Editing a minibinder against a bacterial uracil-DNA glycosylase-like protein

The target was a bacterial protein containing a uracil-DNA glycosylase-like domain. Its site combined helical surface, a strand and nearby loops, with aromatic side chains lying among charged ones.

Target sequence: MNLRLYFQYMNAFPSTKKILLVGEAPGHKGCGVTGIPFTSGAAFQDGQHPLLQQLNSQISLPYVESENTATIVWEYLYAKENTPLFWNSFPFHPHPESTQATNRAPTNDEIDEGVRYLREIREWYRPDVVASVGWKGMRGLSKAFPGENFLYIRHPSFGGKRDFISGMENVI

Starting binder, 67 residues: MRPEDMTREQLDAYIAYLQSTLDYLEAQLAASGGRDRAVHRETKRLERELFAAWEEQFRRDAEEARQ

Predicted structure:
């Protein structure tokens, strides 16, 4: 499974600072295809990032899609010293039974299920920095770790690219 | 009025209001390709208010679970 390989390579990937970035839920073109948060099949094809190059030889993709968010994220990360571990507050893509793939926001109950995974990921990875990407990712973090303050990074979608990059520069 | 001064009902309604308004403003940003600076500024303001409200809501939830 691609996600298991992602964690193995991230655990071994050289870094001077461990960073955990938490979004809300997988997108159907990016994480829904790759199983890896904020990462599309096109990021692997075009990816010059050393982590993606290493993973590309081992992962399995049923097909290749492009996702604007994943493109922005991995283009930004290309030359950075540190690569964050990505996670979502609701880690599994809901699969509608219609003929058309769609994204939806998770329910409160789905976020509660994800809280256990989020706590386990943080305990395992032991990040130096935890931040949300998008306000919906902050919901999961605030619920999992009440009373803690987390850095907030604006989601890159729909005109947020500049704010995303600015927020990432405070973390990377 | 600060989130800690609200009743549970007021706090829940305020959070719902903030989430709905943020969804609306994000739709406006999508329509403008992200070029409306006033809408950007307002989303950032409401995000900060939402985070404070969630912090209080979840603090109360955790306190109630211990009782």
């Amino acid at each position: 499974m691609n996600l298991r390989l992602y964690f193995q390579y991230m655990n071994a990937f050289p870094s001077t600072k461990k960073i955990l970035l938490v979004g809300e839920a997988p997108g159907h073109k990016g994480c829904g295809v790759t199983g890896i948060p904020f990462t599309s099949g096109a990021a692997f094809q075009d990816g010059q990032h050393p982590l993606l190059q290493q993973l590309n030889s081992q992962i399995s993709l049923p097909y290749v899609e492009s996702e604007n968010t994943a493109t922005i994220v991995w283009e930004y990360l290309y030359a950075k010293e540190n690569t964050p571990l990505f996670w979502n507050s609701f880690p599994f893509h809901p699969h509608p039974e219609s003929t058309q793939a769609t994204n939806r926001a998770p329910t409160n109950d789905e976020i509660d299920e994800g809280v256990r995974y989020l706590r386990e990921i943080r305990e395992w990875y032991r990040p130096d920095v935890v931040a949300s990407v998008g306000w919906k990712g902050m919901r999961g973090l605030s619920k999992a770790f009440p009373g803690e303050n987390f850095l907030y990074i604006r989601h890159p979608s729909f005109g947020g690219k500049r704010d995303f990059i600015s927020g990432m520069e405070n973390v990377i | 009025m600060r989130p800690e001064d609200m009743t549970r009902e007021q706090l829940d309604a305020y959070i719902a209001y903030l989430q709905s308004t943020l969804d609306y403003l994000e739709a406006q940003l999508a329509a403008s390709g992200g070029r409306d600076r006033a809408v950007h500024r307002e989303t950032k303001r409401l995000e900060r208010e939402l985070f404070a409200a969630w912090e209080e809501q979840f603090r109360r939830d955790a306190e109630e679970a211990r009782q």

The binder met the site with two helices, which lay against target W135 and reached toward target K143 in one direction and target D163 in the other. Nothing here was measured experimentally; all structures and binding effects were computed. Each design was made from the baseline, the best design up to that point, and compared with it.

The first design was G34->A/E47->D/L50->F. Binder G34, in the loop, grazed target F158 and G159. On helix 2, E47 and L50 lay against target W135, and E47 also hydrogen-bonded to target Y152 and formed a salt bridge with R154. The predicted effect on affinity was detrimental, and the baseline stayed. No reliable bound arrangement emerged. Aspartate keeps glutamate's charge but is one carbon shorter, so it may have failed to reach both polar partners.

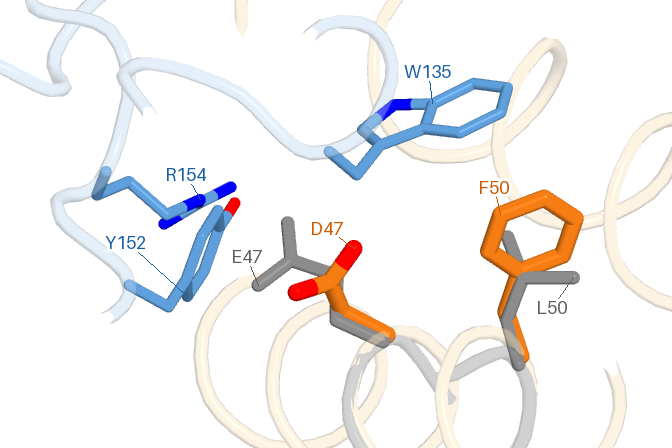
E47->D/L50->F overlaid on the baseline pose near target W135, Y152 and R154, with old side chains gray, new ones orange and target residues blue. Throughout, dashed lines are the polar contacts of just the one model drawn; some don't hold up in repeat predictions, and the text doesn't count them.

F51->V/W54->Q changed two aromatics on helix 2. Both touched target W135 and M138, with F51 extending to target Y152 and W54 to target R139. Against the baseline, this design lost on predicted affinity and was dropped. Its placement was uncertain, but the smaller side chains probably covered less of this largely nonpolar patch.

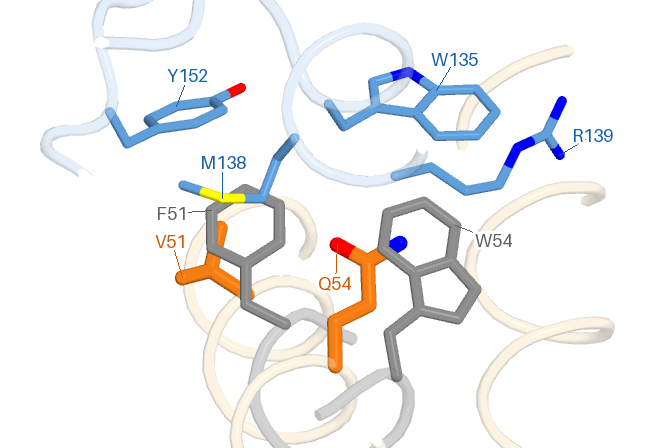
W54->Q/F51->V beside target W135, M138, R139 and Y152.

In Q19->L/E26->M/T43->W, the first two edits were on helix 1, where Q19 rested on target W135 and E26 hydrogen-bonded to it. T43, on helix 2, touched target R154. The combination was predicted to weaken binding and was not kept. The new contacts were unresolved. Methionine is a poor hydrogen-bond acceptor, and tryptophan may have been too bulky beside the arginine.

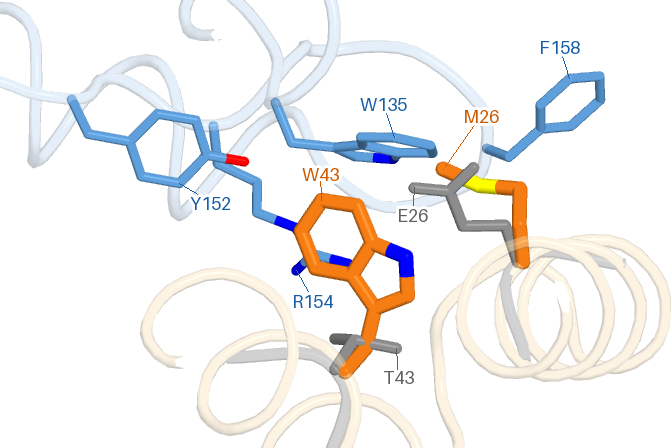
E26->M/T43->W overlaid on the baseline pose near target W135, R154 and F158.

E26->W/L50->F/F58->Y enlarged two binder residues touching target W135 and added a hydroxyl to F58, which lay on target S142 and K143. With these edits included, the binder was expected to underperform the baseline, which remained in place. No dependable complex was modelled. Extra rings might have crowded the target tryptophan, since aromatic packing needs room as well as matching chemistry.

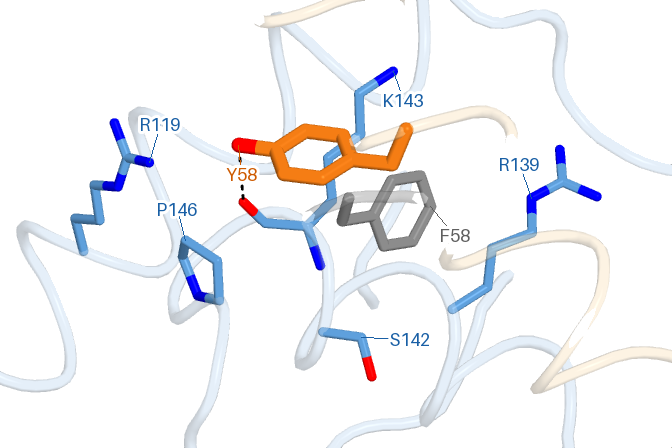
F58->Y beside target R139, S142, K143 and P146.

Next came T43->A/F51->Y, at the binder's contact with target R154 and its contact with target W135, M138 and Y152. Relative to the baseline, computed affinity was lowered, and the pair was discarded. The binding geometry was unclear. One possible cost was the tyrosine hydroxyl, which is unfavorable to bury without a hydrogen-bond partner.

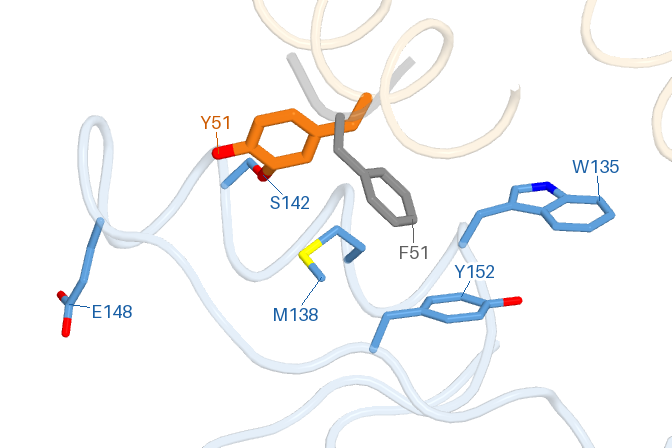
F51->Y beside target W135, M138 and Y152.

K44->R/E47->K/W54->L altered helix 2, where K44 paired with target D163, E47 paired with target R154, and W54 covered target W135, M138 and R139. The expected effect on affinity was detrimental, so the baseline held. The binder could not be placed reliably. Reversing the charge at position 47 plausibly turned attraction to the arginine into repulsion, although that edit was not isolated.

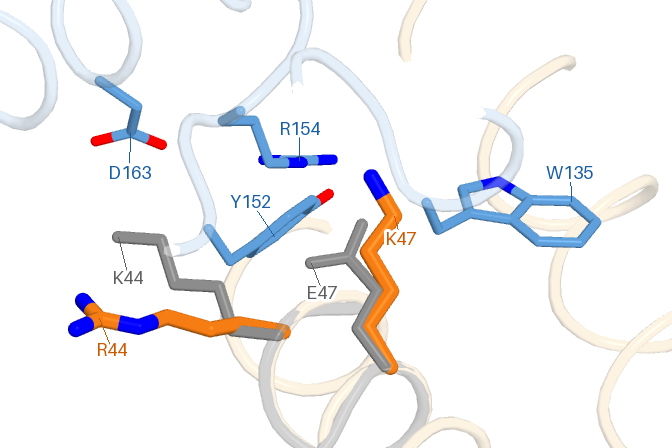
E47->K/K44->R overlaid on the baseline pose near target Y152, R154 and D163.

G34->K/L50->N replaced the loop glycine bordering target F158 and G159 and the leucine against target W135. This design lost to the baseline on modelled affinity and was set aside. It gave no trustworthy contacts. Asparagine may have been too polar for the tryptophan surface, or the loop may have needed glycine's backbone freedom.

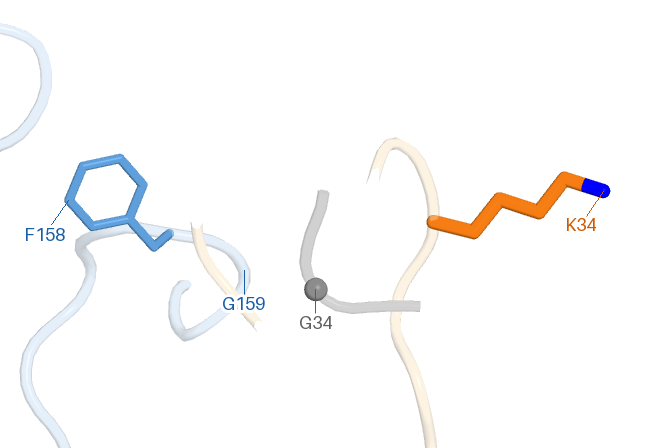
G34->K overlaid on the baseline pose near target F158 and G159.

L22->D/D23->E/E26->R reworked helix 1. Binder L22 and E26 sat against target W135, while D23 only brushed it and target K136. The edits weakened predicted binding and were not carried forward. No clear binding mode appeared. Likely costs were a charge in place of nonpolar leucine and the loss of the acceptor at position 26, since arginine's side chain donates hydrogen bonds.

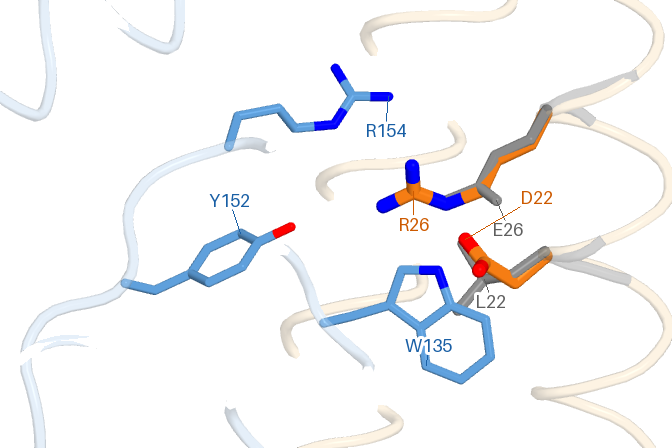
E26->R/L22->D overlaid on the baseline pose near target W135, Y152 and R154.

E26->W/F51->Y/E55->N changed the binder's hydrogen-bond partner for target W135, its ring against target M138 and Y152, and a glutamate that skimmed target N149. Carrying these edits, the binder was predicted to fall short of the baseline, which stood. Its position was again uncertain. The first two edits had each appeared in a losing design, which raised suspicion of both without convicting either.

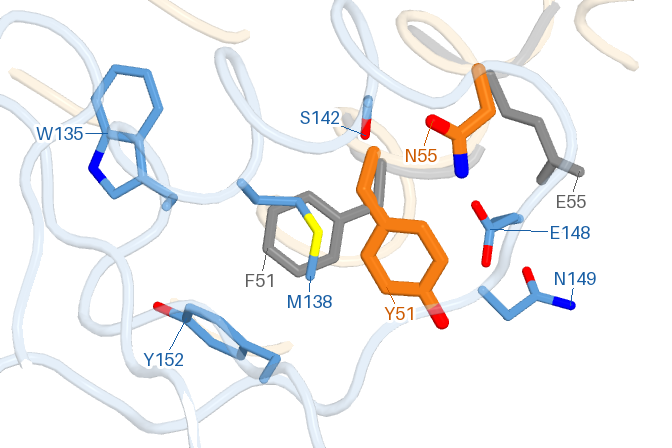
F51->Y/E55->N overlaid on the baseline pose near target W135, M138, N149 and Y152.

E26->V/L29->Y/E47->D involved the glutamates bonded to target W135 and to target Y152 and R154, plus a helix 1 leucine at the fringe of target R154 and F158. Predicted affinity was lowered, leaving the baseline unchanged. There was no convincing complex to inspect. Valine's side chain cannot hydrogen-bond, and the shorter acid at position 47 may again have lacked reach.

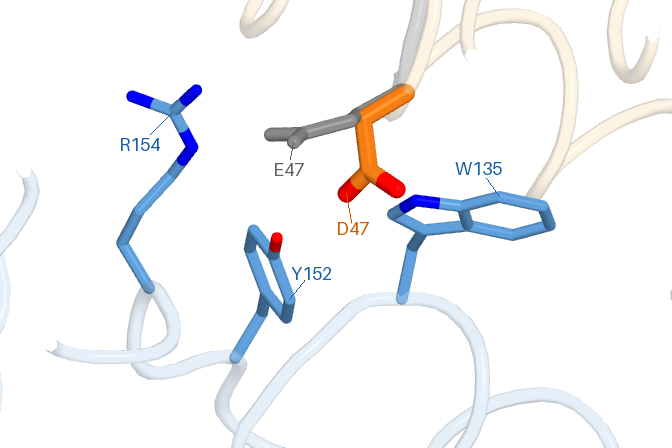
E47->D overlaid on the baseline pose near target W135, Y152 and R154.

E26->D/T43->S/A52->P shortened the acid bonded to target W135, trimmed the threonine against target R154, and put proline at a helix 2 position with no steady target contact. The predicted effect on affinity was beneficial, and this design became the baseline.

Binder D26 kept the hydrogen bond to target W135 but no longer packed against it, while binder D23 now did. S43 only grazed target R154, and P52 made no lasting contact. The shorter acid may have let helix 1 settle differently around the tryptophan. Proline usually strains a helix, and the contacts did not explain its role.

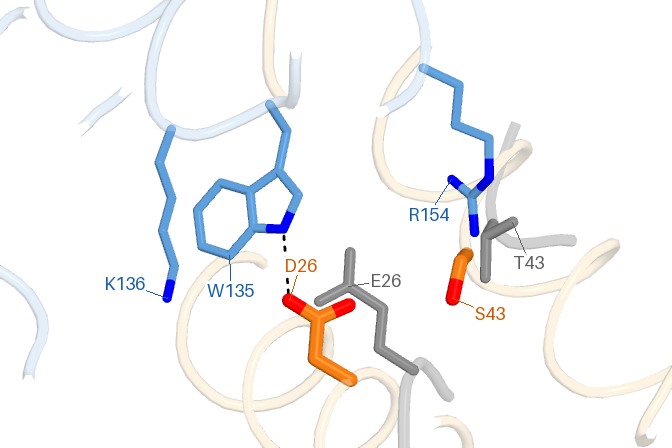
E26->D/T43->S beside target W135, K136 and R154.

H40->Y/Q57->E/D61->E lay along helix 2. Binder H40 touched target G159 and hydrogen-bonded to target R154 and the backbone of F158, whereas Q57 and D61 had no steady partners. Against the baseline, this design won on predicted affinity by a large margin and replaced it.

Y40 spread across target R154, G159, G160 and D163 and hydrogen-bonded to D163, while E61 formed a salt bridge with target K143. Binder R37 gained a hydrogen bond to the target G159 backbone. At target R154, binder S43 gained a hydrogen bond and E47 gained packing, while K44 lost its packing. The larger ring probably suited the backbone exposed by the glycines, and the longer acid probably reached the lysine more easily. Their shares of the gain could not be separated, and E57 still had no steady partner.

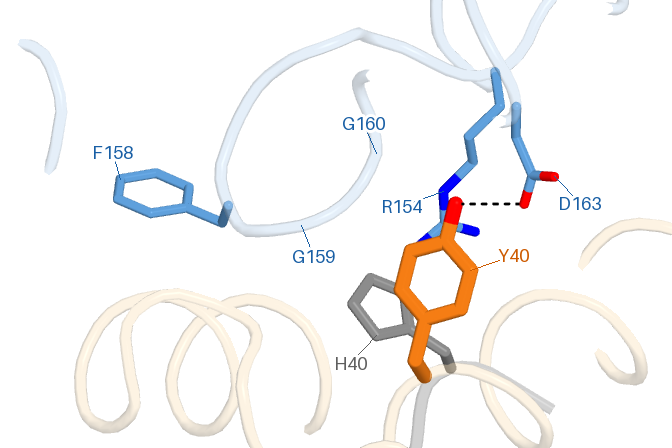
H40->Y beside target R154, F158, G159, G160 and D163.

Y40->F/E47->D/F58->Y removed the hydroxyl bonded to target D163, shortened the acid linking target Y152 and R154, and extended the ring on target R139, S142 and K143. These edits were predicted to weaken binding greatly and were rejected. The bound structure was unresolved. Losing the hydroxyl could have mattered, but E47->D had also accompanied earlier losses.

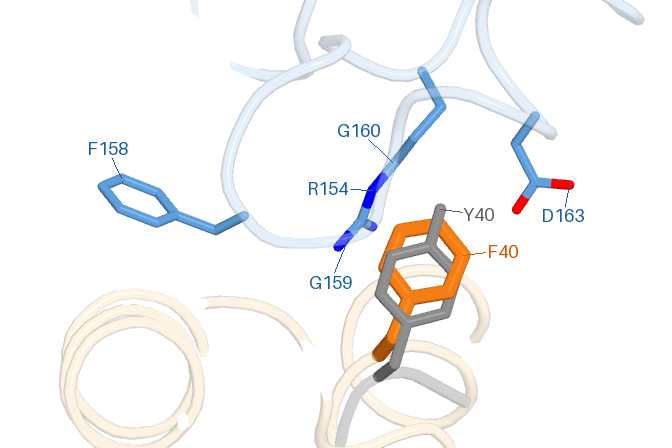
Y40->F overlaid on the baseline pose near target R154, G159, G160 and D163.

L22->V/S43->D/E47->N changed a leucine against target W135, along with the serine and glutamate that held target R154. With this set included, the binder was expected to trail far behind the baseline, which was retained. No credible placement was found. Neutral asparagine cannot form a salt bridge, and an acid at position 43 apparently did not make up for the other changes.

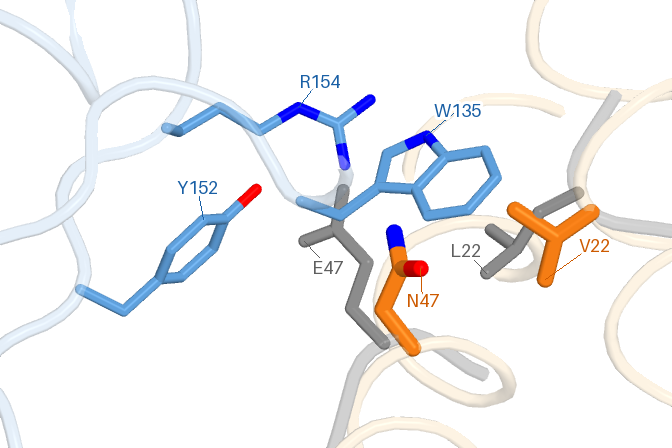
E47->N/L22->V overlaid on the baseline pose near target W135, Y152 and R154.

W54->Y/F58->G reduced two helix 2 side chains. W54 had covered target W135, M138 and R139, and F58 had covered target R139, S142 and K143. Computed affinity was raised relative to the baseline, and both edits were carried forward.

Y54 still packed against target M138 and R139, while G58 only skimmed target S142, K143 and P146. Binder E57, previously unpaired, now formed salt bridges with target R139 and K143. Removing bulk may have opened a path between those charges, so that an edit's benefit showed up at a neighboring residue.

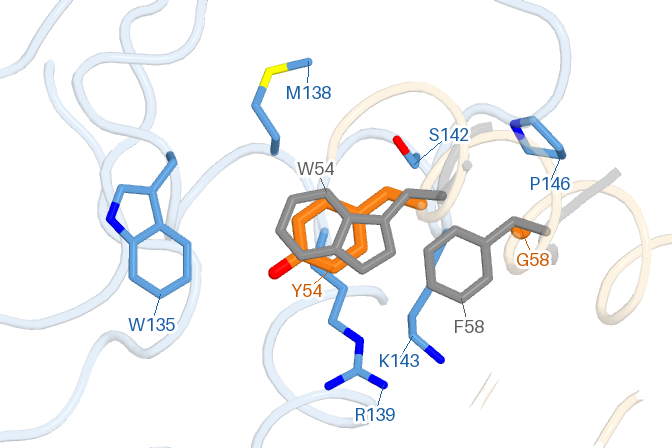
W54->Y/F58->G beside target M138, R139, S142 and K143.

S43->D/F51->L/E57->L replaced the serine bonded to target R154, the ring against target W135, M138 and Y152, and the glutamate paired with target R139 and K143. The predicted effect on affinity was detrimental, and the baseline stayed.

D43 formed a salt bridge with target R154, binder Y40 gained a hydrogen bond to that arginine, and binder G58 made a backbone hydrogen bond with target G147. However, L51 kept target M138 and Y152 but lost W135, L57 had no steady contact, and binder E61 lost its bridge to target K143. These losses seem to have outweighed the new bonds.

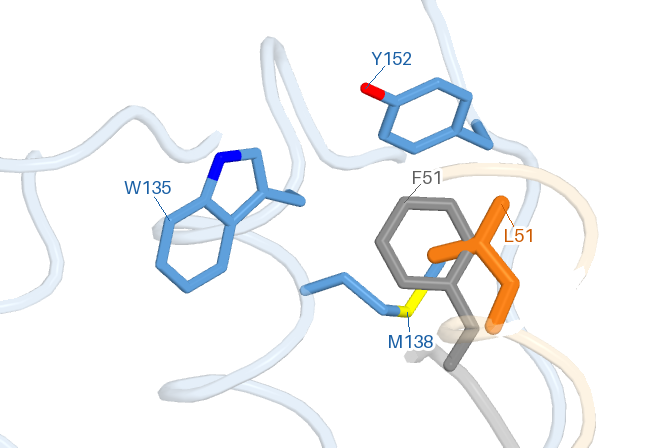
F51->L beside target W135, M138 and Y152.

The best design overall combined E26->D/T43->S/A52->P, H40->Y/Q57->E/D61->E and W54->Y/F58->G. It was predicted to bind far better than the start, and its interface was modelled with confidence.

Final sequence: MRPEDMTREQLDAYIAYLQSTLDYLDAQLAASGGRDRAVYRESKRLERELFPAYEEEGRREAEEARQ

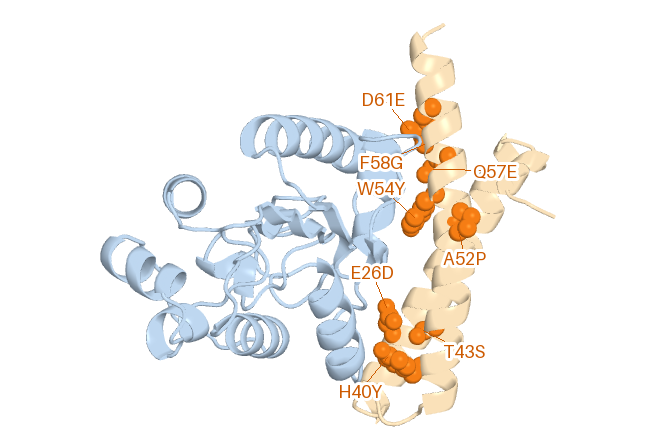
The whole final complex, with the target pale blue, the binder pale orange and side chains that differ from the start as orange spheres.

The predictions favored a binder that surrounded target W135 with Q19, L22, D23, L50 and F51 and offered it a short hydrogen-bond acceptor, D26. They favored glutamate at binder position 47 to span target Y152 and R154, serine at 43 beside that arginine, and tyrosine at 40 over target G159 and G160. Around this core they favored complementary charges: binder K44 for target D163, binder D23 for target K136, and binder E57 and E61 for the patch formed by target R139 and K143, with tyrosine at 54 and glycine at 58 apparently leaving room.

They disfavored designs that shortened, neutralized or reversed binder E47, removed the acid at 26, replaced L22, G34, L50 or F51, or gave up the aromatic ring at 54. Because every edit came with others, these preferences were firmer for the combinations than for any single side chain.